# Designing a minibinder against a TfoX/Sxy family protein

Target, a TfoX/Sxy family protein from Mesorhizobium: MVERLRAALGQRAFTEQKMFGGTCFMLNGNMLIGTSKRGLLVRVGKAAHETAAARPHARPMEMGGRAMEGYVHVAPEGTATEADLDSWLDLALAFVETLPPKSKPAKVAKKRM

Starting binder, 69 residues: SIDPFEEVLVLADKLEEMGKKERKPPLKLLREIYKELKNEEEKKQFKSFIRKKFAGDEELLEEFEKIIQ

The two are predicted to dock like this:
């Protein structure tokens, strides 16, 4: 999954942080997608939440039995094809690219990604 | 069946969006997650993620450092 996301993100300014056996992909300091053995956590935003959560193999991300609006969990089956992954990535990008950058303009971050 | 990886990511985003008075509930949940981490590498990764994400927010980092003592 990590390699598939790197390839799909291409020349975009993204960073990666490992934690708990998963990897968080950040775009300009904003969380984009988290990937682990359990699947993807996709940040889609409040406007897209209900439509995204209704997709095959998708569920609202929940904490304490409450849905976290704007976050969707996608089971591994939901990203089985490159087309499926690209669809989820496009949805996350459509939201996260509207967010203000969290870091100073740095040239170096995109080279590693 | 909540993944601590996903919980930390969402809690961190909530901390960014919240005012100072609203930060206590997400910080309390972060403390509970931290206390359940038994692997030193996981604790190091947790601290590194929060410290990096909130670099420049001295008040939040000060509160965070207190909860992970």
């Amino acid at each position: 999954m990590v390699e598939r996301l790197r390839a799909a993100l291409g020349q975009r300014a993204f960073t990666e942080q490992k934690m708990f056996g998963g990897t968080c992909f950040m775009l300009n300091g904003n969380m984009l997608i988290g990937t682990s053995k359990r699947g993807l956590l996709v940040r889609v935003g409040k406007a897209a939440h209900e439509t995204a959560a209704a997709r095959p193999h998708a569920r609202p991300m929940e904490m304490g039995g409450r849905a976290m609006e704007g976050y969707v969990h996608v089971a591994p089956e939901g990203t089985a094809t490159e087309a499926d992954l690209d669809s989820w990535l496009d949805l996350a990008l459509a939201f996260v690219e509207t967010l203000p950058p969290k870091s100073k303009p740095a040239k170096v971050a995109k080279k590693r990604m | 069946s909540i993944d601590p990886f996903e919980e930390v990511l969402v809690l961190a985003d909530k901390l960014e969006e919240m005012g100072k008075k609203e930060r206590k509930p997400p910080l309390k949940l972060l403390r509970e997650i931290y206390k359940e981490l038994k692997n030193e590498e996981e604790k190091k990764q947790f601290k590194s993620f929060i410290r990096k994400k909130f670099a420049g927010d001295e008040e939040l980092l000060e509160e965070f450092e207190k909860i992970i003592q």

The target site combines strands and loops, with nonpolar residues such as Met19, Phe20, Leu41 and Met63 alongside the positively charged Arg38 and Arg43. The binder meets it mainly through helices 1 and 3.

All structures and outcomes here are computed predictions, unverified by measurement. Each variant makes one edit to the running best, initially the starting binder.

## Variant 1

Problem: Describe the predicted binding with histidine in place of Phe46, in helix 3.

Solution: It is far weaker than the running best's, with no reliable pose. Phe46 packs against the target's Phe20, which probably favors a less polar partner than histidine.

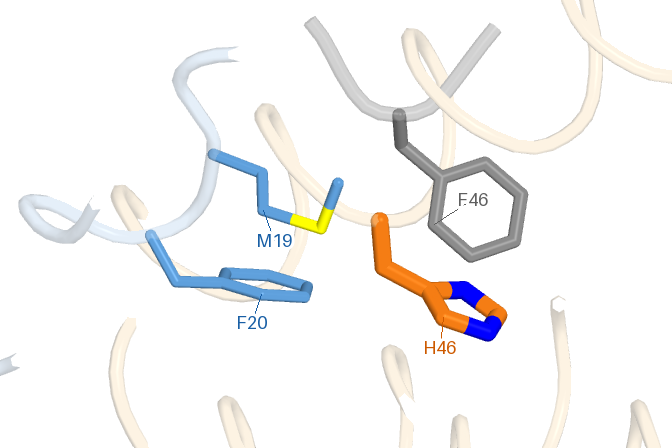
Histidine (orange) in place of Phe46 (gray), with target Met19 and Phe20 (blue). Here and below, any dashes link polar atoms that lie close in one sampled model; the text follows the consensus of the predictions, so the two can differ.

## Variant 2

Problem: Does glutamate in place of Leu11, in helix 1, weaken or strengthen binding?

Solution: Predicted binding weakens greatly, and the pose is uncertain. Leu11 rests on the target's Met63, a nonpolar surface likely to suit a charge poorly.

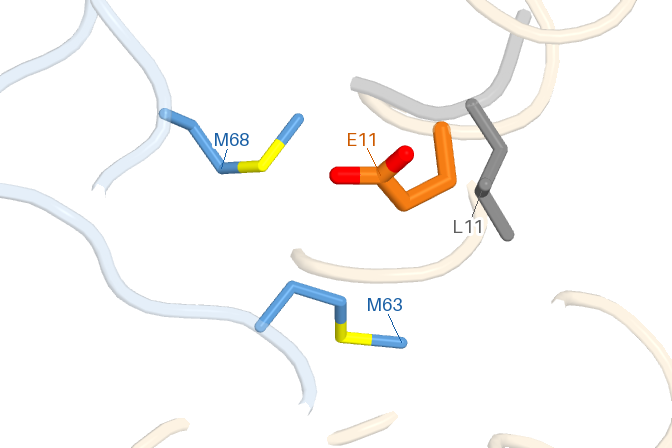
Glutamate in place of Leu11, with target Met63 and Met68.

## Variant 3

Problem: Is the variant with methionine in place of Phe5, in helix 1, a stronger binder?

Solution: No, it is predicted to be weaker. Methionine keeps the ring's contacts with target Met19, Phe20, Gly22, Thr23, Gly34 and Thr35, but loses Cys24 and Ser36. Although binder Leu9 gains packing, a flat ring seems to fit this glycine-rich surface better.

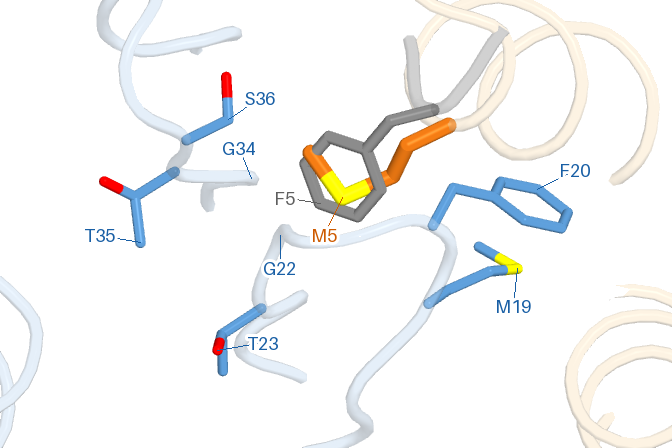
Methionine in place of Phe5, with target residues including Met19, Phe20, Gly22 and Gly34.

## Variant 4

Problem: Could phenylalanine in place of Pro4, in helix 1, cost the binder some grip?

Solution: Yes, the modelled grip loosens sharply, leaving no dependable pose. Pro4 touches the target's Phe20, and a bulky ring may not fit there.

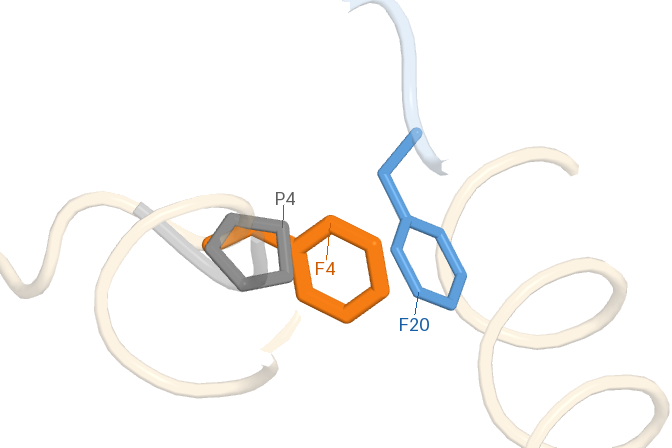
Phenylalanine in place of Pro4, with target Phe20.

## Variant 5

Problem: Would leucine in place of Lys53, in helix 3, give a better binder?

Solution: No, the prediction is a worse one. Both side chains only graze target Met26 and Gly29, and leucine also brushes Lys102. Helix 1 contacts shift a little, but nothing clearly explains the loss.

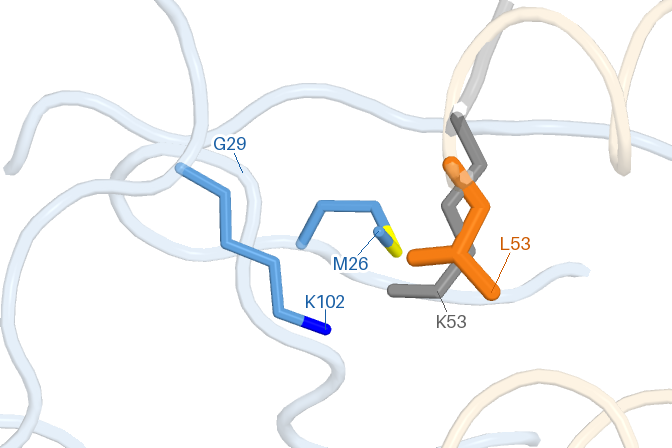
Leucine in place of Lys53, with target Met26, Gly29 and Lys102.

## Variant 6

Problem: Describe the predicted binding with proline in place of Glu7, in helix 1.

Solution: It is much weaker, and the model cannot place the binder confidently. Glu7 lies against the target's Met63. Proline may disturb the helix or remove something glutamate specifically supplies.

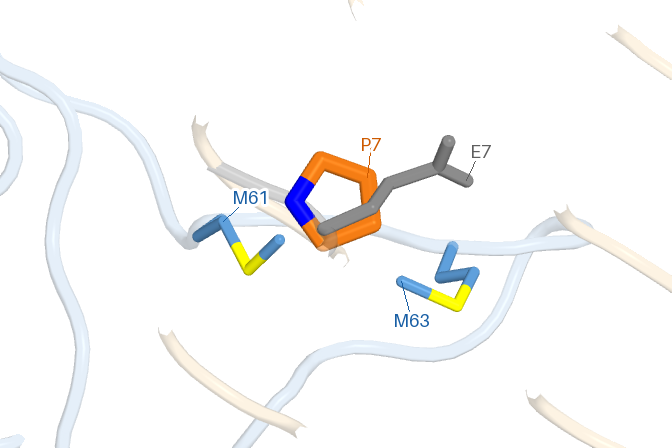
Proline in place of Glu7, with target Met61 and Met63.

## Variant 7

Problem: Does serine in place of Asp13, in helix 1, weaken or strengthen binding?

Solution: Computed binding weakens greatly, with no trustworthy pose. Asp13 forms a salt bridge with target Arg43 and a hydrogen bond with Tyr71. Uncharged serine presumably cannot replace that pairing.

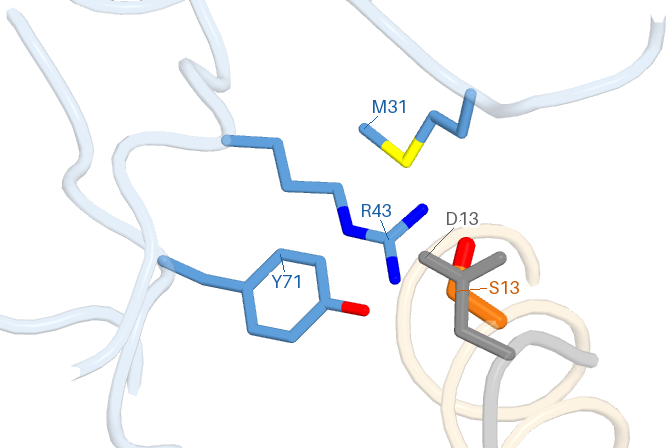
Serine in place of Asp13, with target Met31, Arg43 and Tyr71.

## Variant 8

Problem: Is the variant with alanine in place of Val10, in helix 1, a stronger binder?

Solution: No, it is predicted to be far weaker, and its pose is doubtful. Val10 nestles among target Met61, Met63, Met68 and Tyr71, where alanine probably leaves a gap.

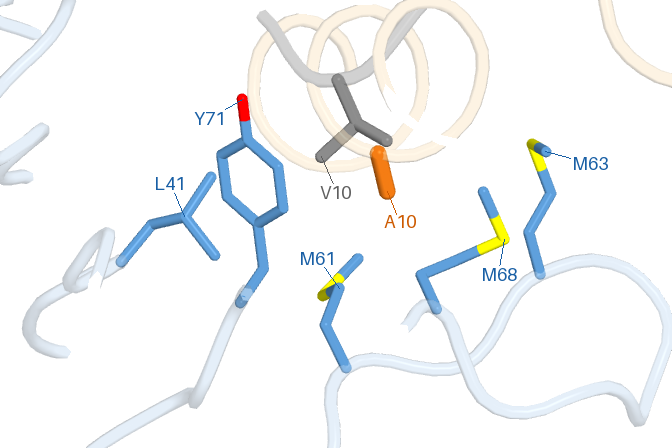
Alanine in place of Val10, with target Leu41, Met61, Met63, Met68 and Tyr71.

## Variant 9

Problem: Could methionine in place of Glu6, in helix 1, cost the binder some grip?

Solution: No, the predicted grip tightens. Glu6 packs on target Leu41 and hydrogen-bonds to His73. Methionine gives up that bond but packs against both residues, plus Leu40 and Met61, suggesting a pocket suited to a nonpolar chain. This variant becomes the running best.

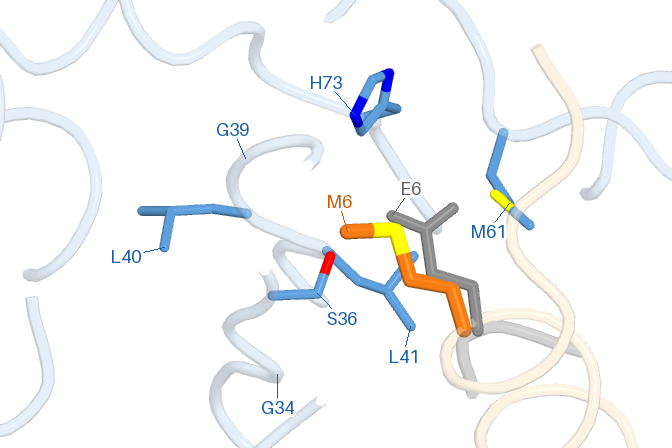
Methionine in place of Glu6, with target residues including Leu40, Leu41, Met61 and His73.

## Variant 10

Problem: Would tyrosine in place of the new Met6 give a better binder?

Solution: No, a worse one is expected. Tyrosine keeps methionine's packing partners and adds hydrogen bonds to target Ser36 and the Gly39 backbone. However, binder Phe5 shifts its contacts and Val10 loses target Leu41, so the rigid ring may displace its neighbors.

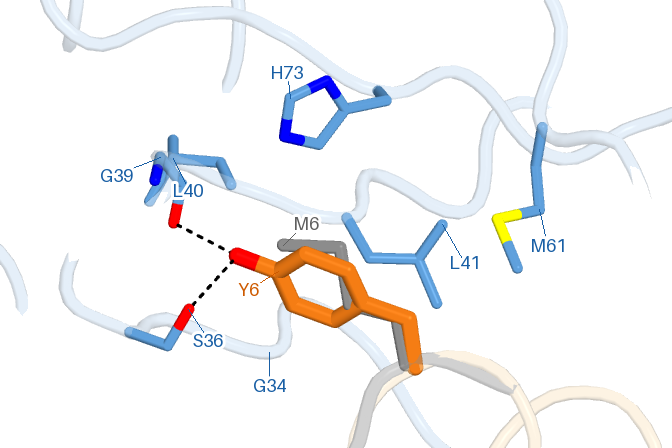
Tyrosine in place of Met6, with target residues including Ser36, Gly39, Leu41 and His73.

## Variant 11

Problem: Describe the predicted binding with glutamate in place of Gln45, in helix 3.

Solution: It is about the same as the running best's. The similarly shaped glutamate preserves both the packing on target Met19 and the hydrogen bond to the Phe20 backbone. Gln45 stays.

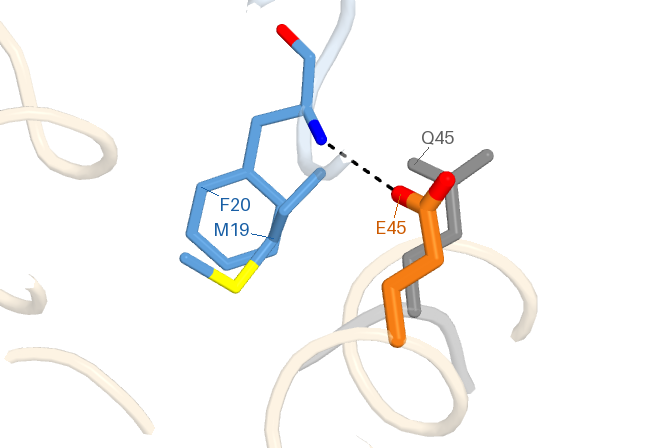
Glutamate in place of Gln45, with target Met19 and Phe20.

## Variant 12

Problem: Does isoleucine in place of Gln45 weaken or strengthen binding?

Solution: Modelled binding weakens greatly. Isoleucine packs on target Met19 and Phe20 but cannot make the hydrogen bond, and binder Pro4 and Phe5 lose contacts. That bond may help hold the binder in position.

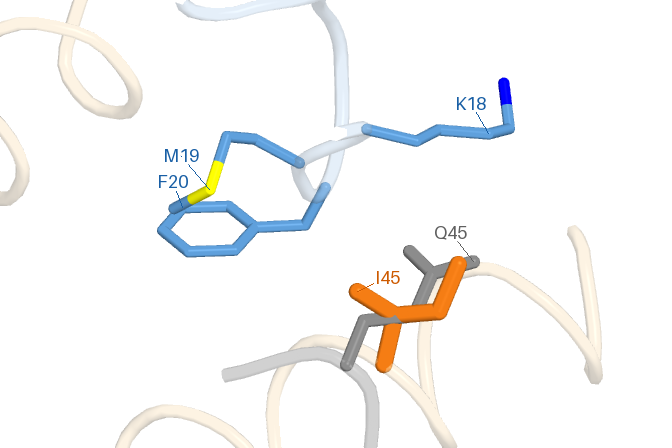
Isoleucine in place of Gln45, with target Lys18, Met19 and Phe20.

## Variant 13

Problem: Is the variant with arginine in place of Asp3, just before helix 1, a stronger binder?

Solution: No, it is predicted to be much weaker. Arginine still touches target Arg38 but loses aspartate's hydrogen bond to Ser36. The two positive charges probably also repel.

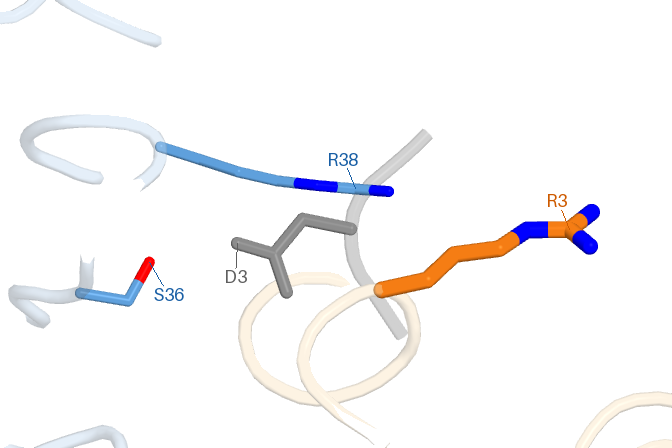
Arginine in place of Asp3, with target Ser36 and Arg38.

## Variant 14

Problem: Could methionine in place of Glu7, in helix 1, cost the binder some grip?

Solution: Yes, the computed grip loosens sharply. Both side chains pack on target Met63, so the contacts offer no explanation. With proline also faring badly, glutamate itself may matter here.

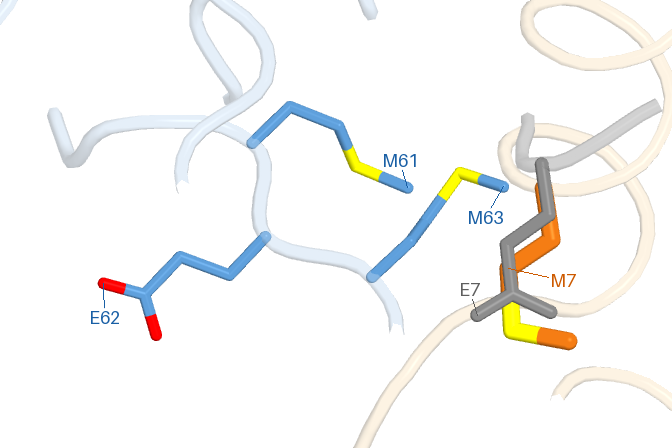
Methionine in place of Glu7, with target Met61, Glu62 and Met63.

## Variant 15

Problem: Would glutamine in place of Phe49, in helix 3, give a better binder?

Solution: No, the model predicts a far worse one and settles on no convincing pose. Phe49 covers target Gln17 and Met19, packing that a smaller, polar side chain probably cannot supply.

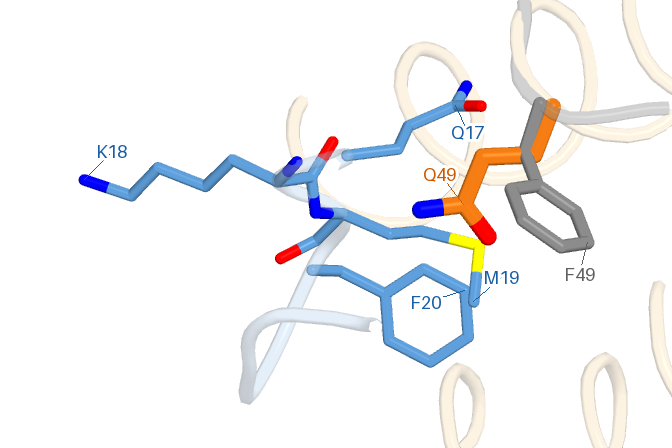
Glutamine in place of Phe49, laid onto the earlier design's pose, with target Gln17, Lys18, Met19 and Phe20.

## Variant 16

Problem: Describe the predicted binding with isoleucine in place of Asp13, in helix 1.

Solution: It is far weaker than the running best's. Isoleucine touches target Met31 but loses the bonds to Arg43 and Tyr71, while binder Phe5, Leu37 and Gln45 each lose a contact. Together with serine's result, this suggests the negative charge matters.

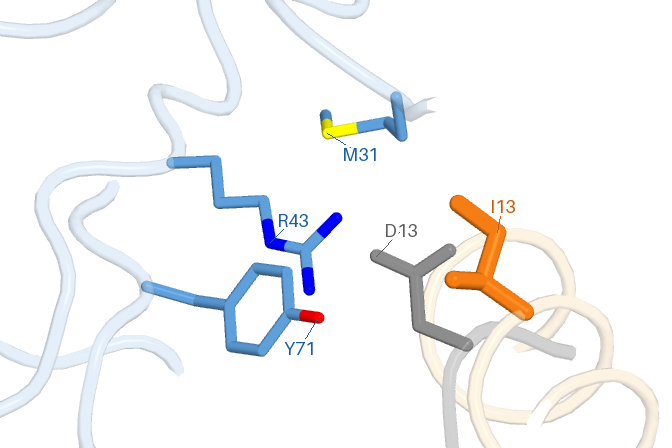
Isoleucine in place of Asp13, with target Met31, Arg43 and Tyr71.

## Variant 17

Problem: Does leucine in place of Gly56, in the loop after helix 3, weaken or strengthen binding?

Solution: Predicted binding strengthens. Glycine makes no lasting target contact, whereas leucine packs against target Ser103, Lys104 and Pro105, probably helping by extending the interface. This variant, which also carries Met6, becomes the running best.

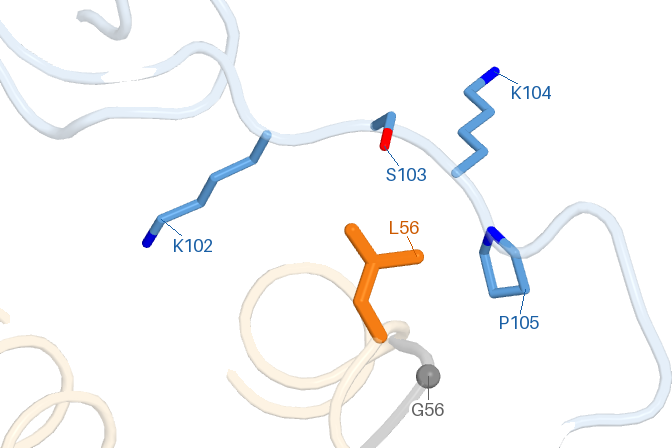
Leucine in place of Gly56, with the old binder laid onto the new pose and target Lys102, Ser103, Lys104 and Pro105 drawn.

## Variant 18

Problem: With Leu56 present, is the variant with glutamate in place of Gln45 a stronger binder?

Solution: No, it is expected to bind about as well. The packing on target Met19 and the hydrogen bond to the Phe20 backbone again survive, and the added charge brings no apparent benefit. Gln45 stays.

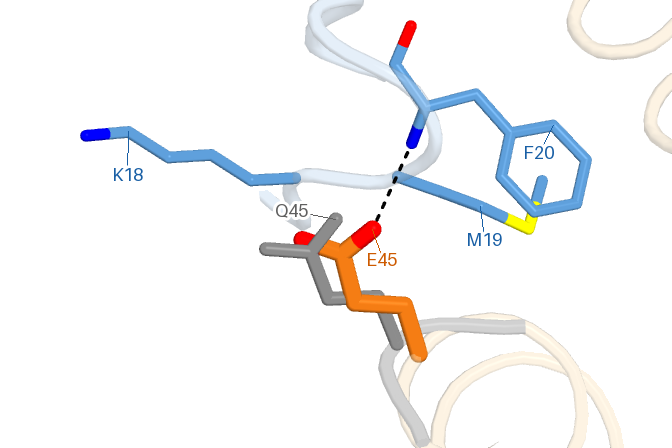
Glutamate in place of Gln45, with target Lys18, Met19 and Phe20.

## Variant 19

Problem: Could methionine in place of Phe46, in helix 3, cost the binder some grip?

Solution: No, the predicted grip stays about as before. Methionine packs on target Phe20 just as phenylalanine does. Given histidine's result, nonpolar character seems to matter more than a ring. Phe46 stays.

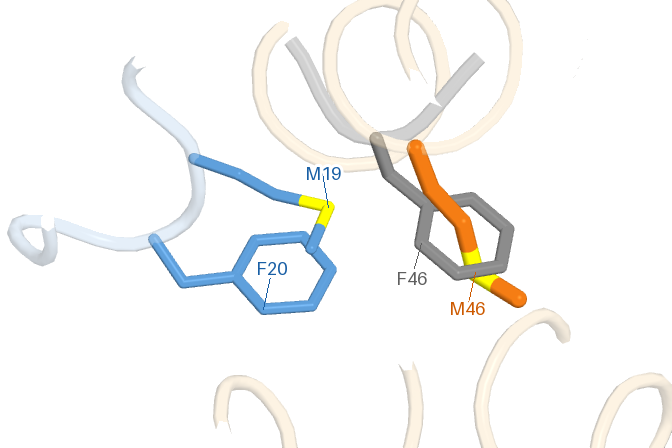
Methionine in place of Phe46, with target Met19 and Phe20.

## The best design and what the target wants

The best design has methionine in place of Glu6 and leucine in place of Gly56. It is predicted to bind far better than the starting binder, with a confidently modelled interface.

Final sequence: SIDPFMEVLVLADKLEEMGKKERKPPLKLLREIYKELKNEEEKKQFKSFIRKKFALDEELLEEFEKIIQ

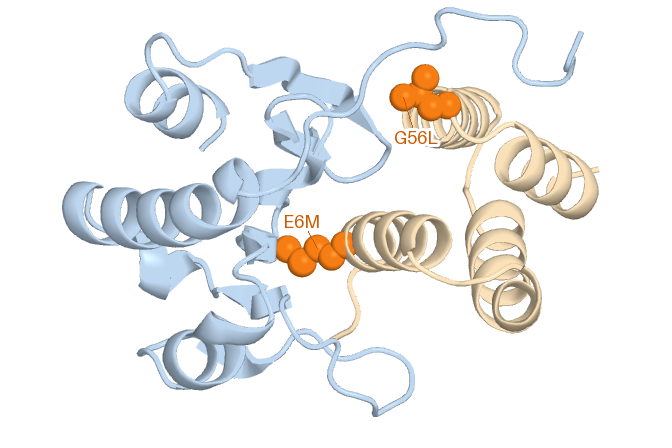
The final complex, with the target pale blue, the binder pale orange and the changed side chains as orange spheres.

The predictions favor a well-fitted nonpolar face on helix 1: aromatic Phe5 over the target's glycine-rich surface, flexible Met6 against target Leu41 and Met61, and Val10 and Leu11 against target Met63. Helix 3 adds Phe49 on target Met19 and phenylalanine or methionine at 46 on target Phe20. Leu56 extends the packing to the target loop around Pro105.

They also favor specific polar partners: Asp3 for target Ser36, Asp13 for target Arg43 and Tyr71, and glutamine or glutamate at 45 for the target's Phe20 backbone. Glu7 and Lys53 are best kept, though their contacts do not show why.

On the binder, the predictions argue against bulky rings at 4 and 6, a smaller side chain at 10, polar replacements at 11, 46 and 49, a positive charge at 3, and losing the charge at 13 or the hydrogen bond at 45.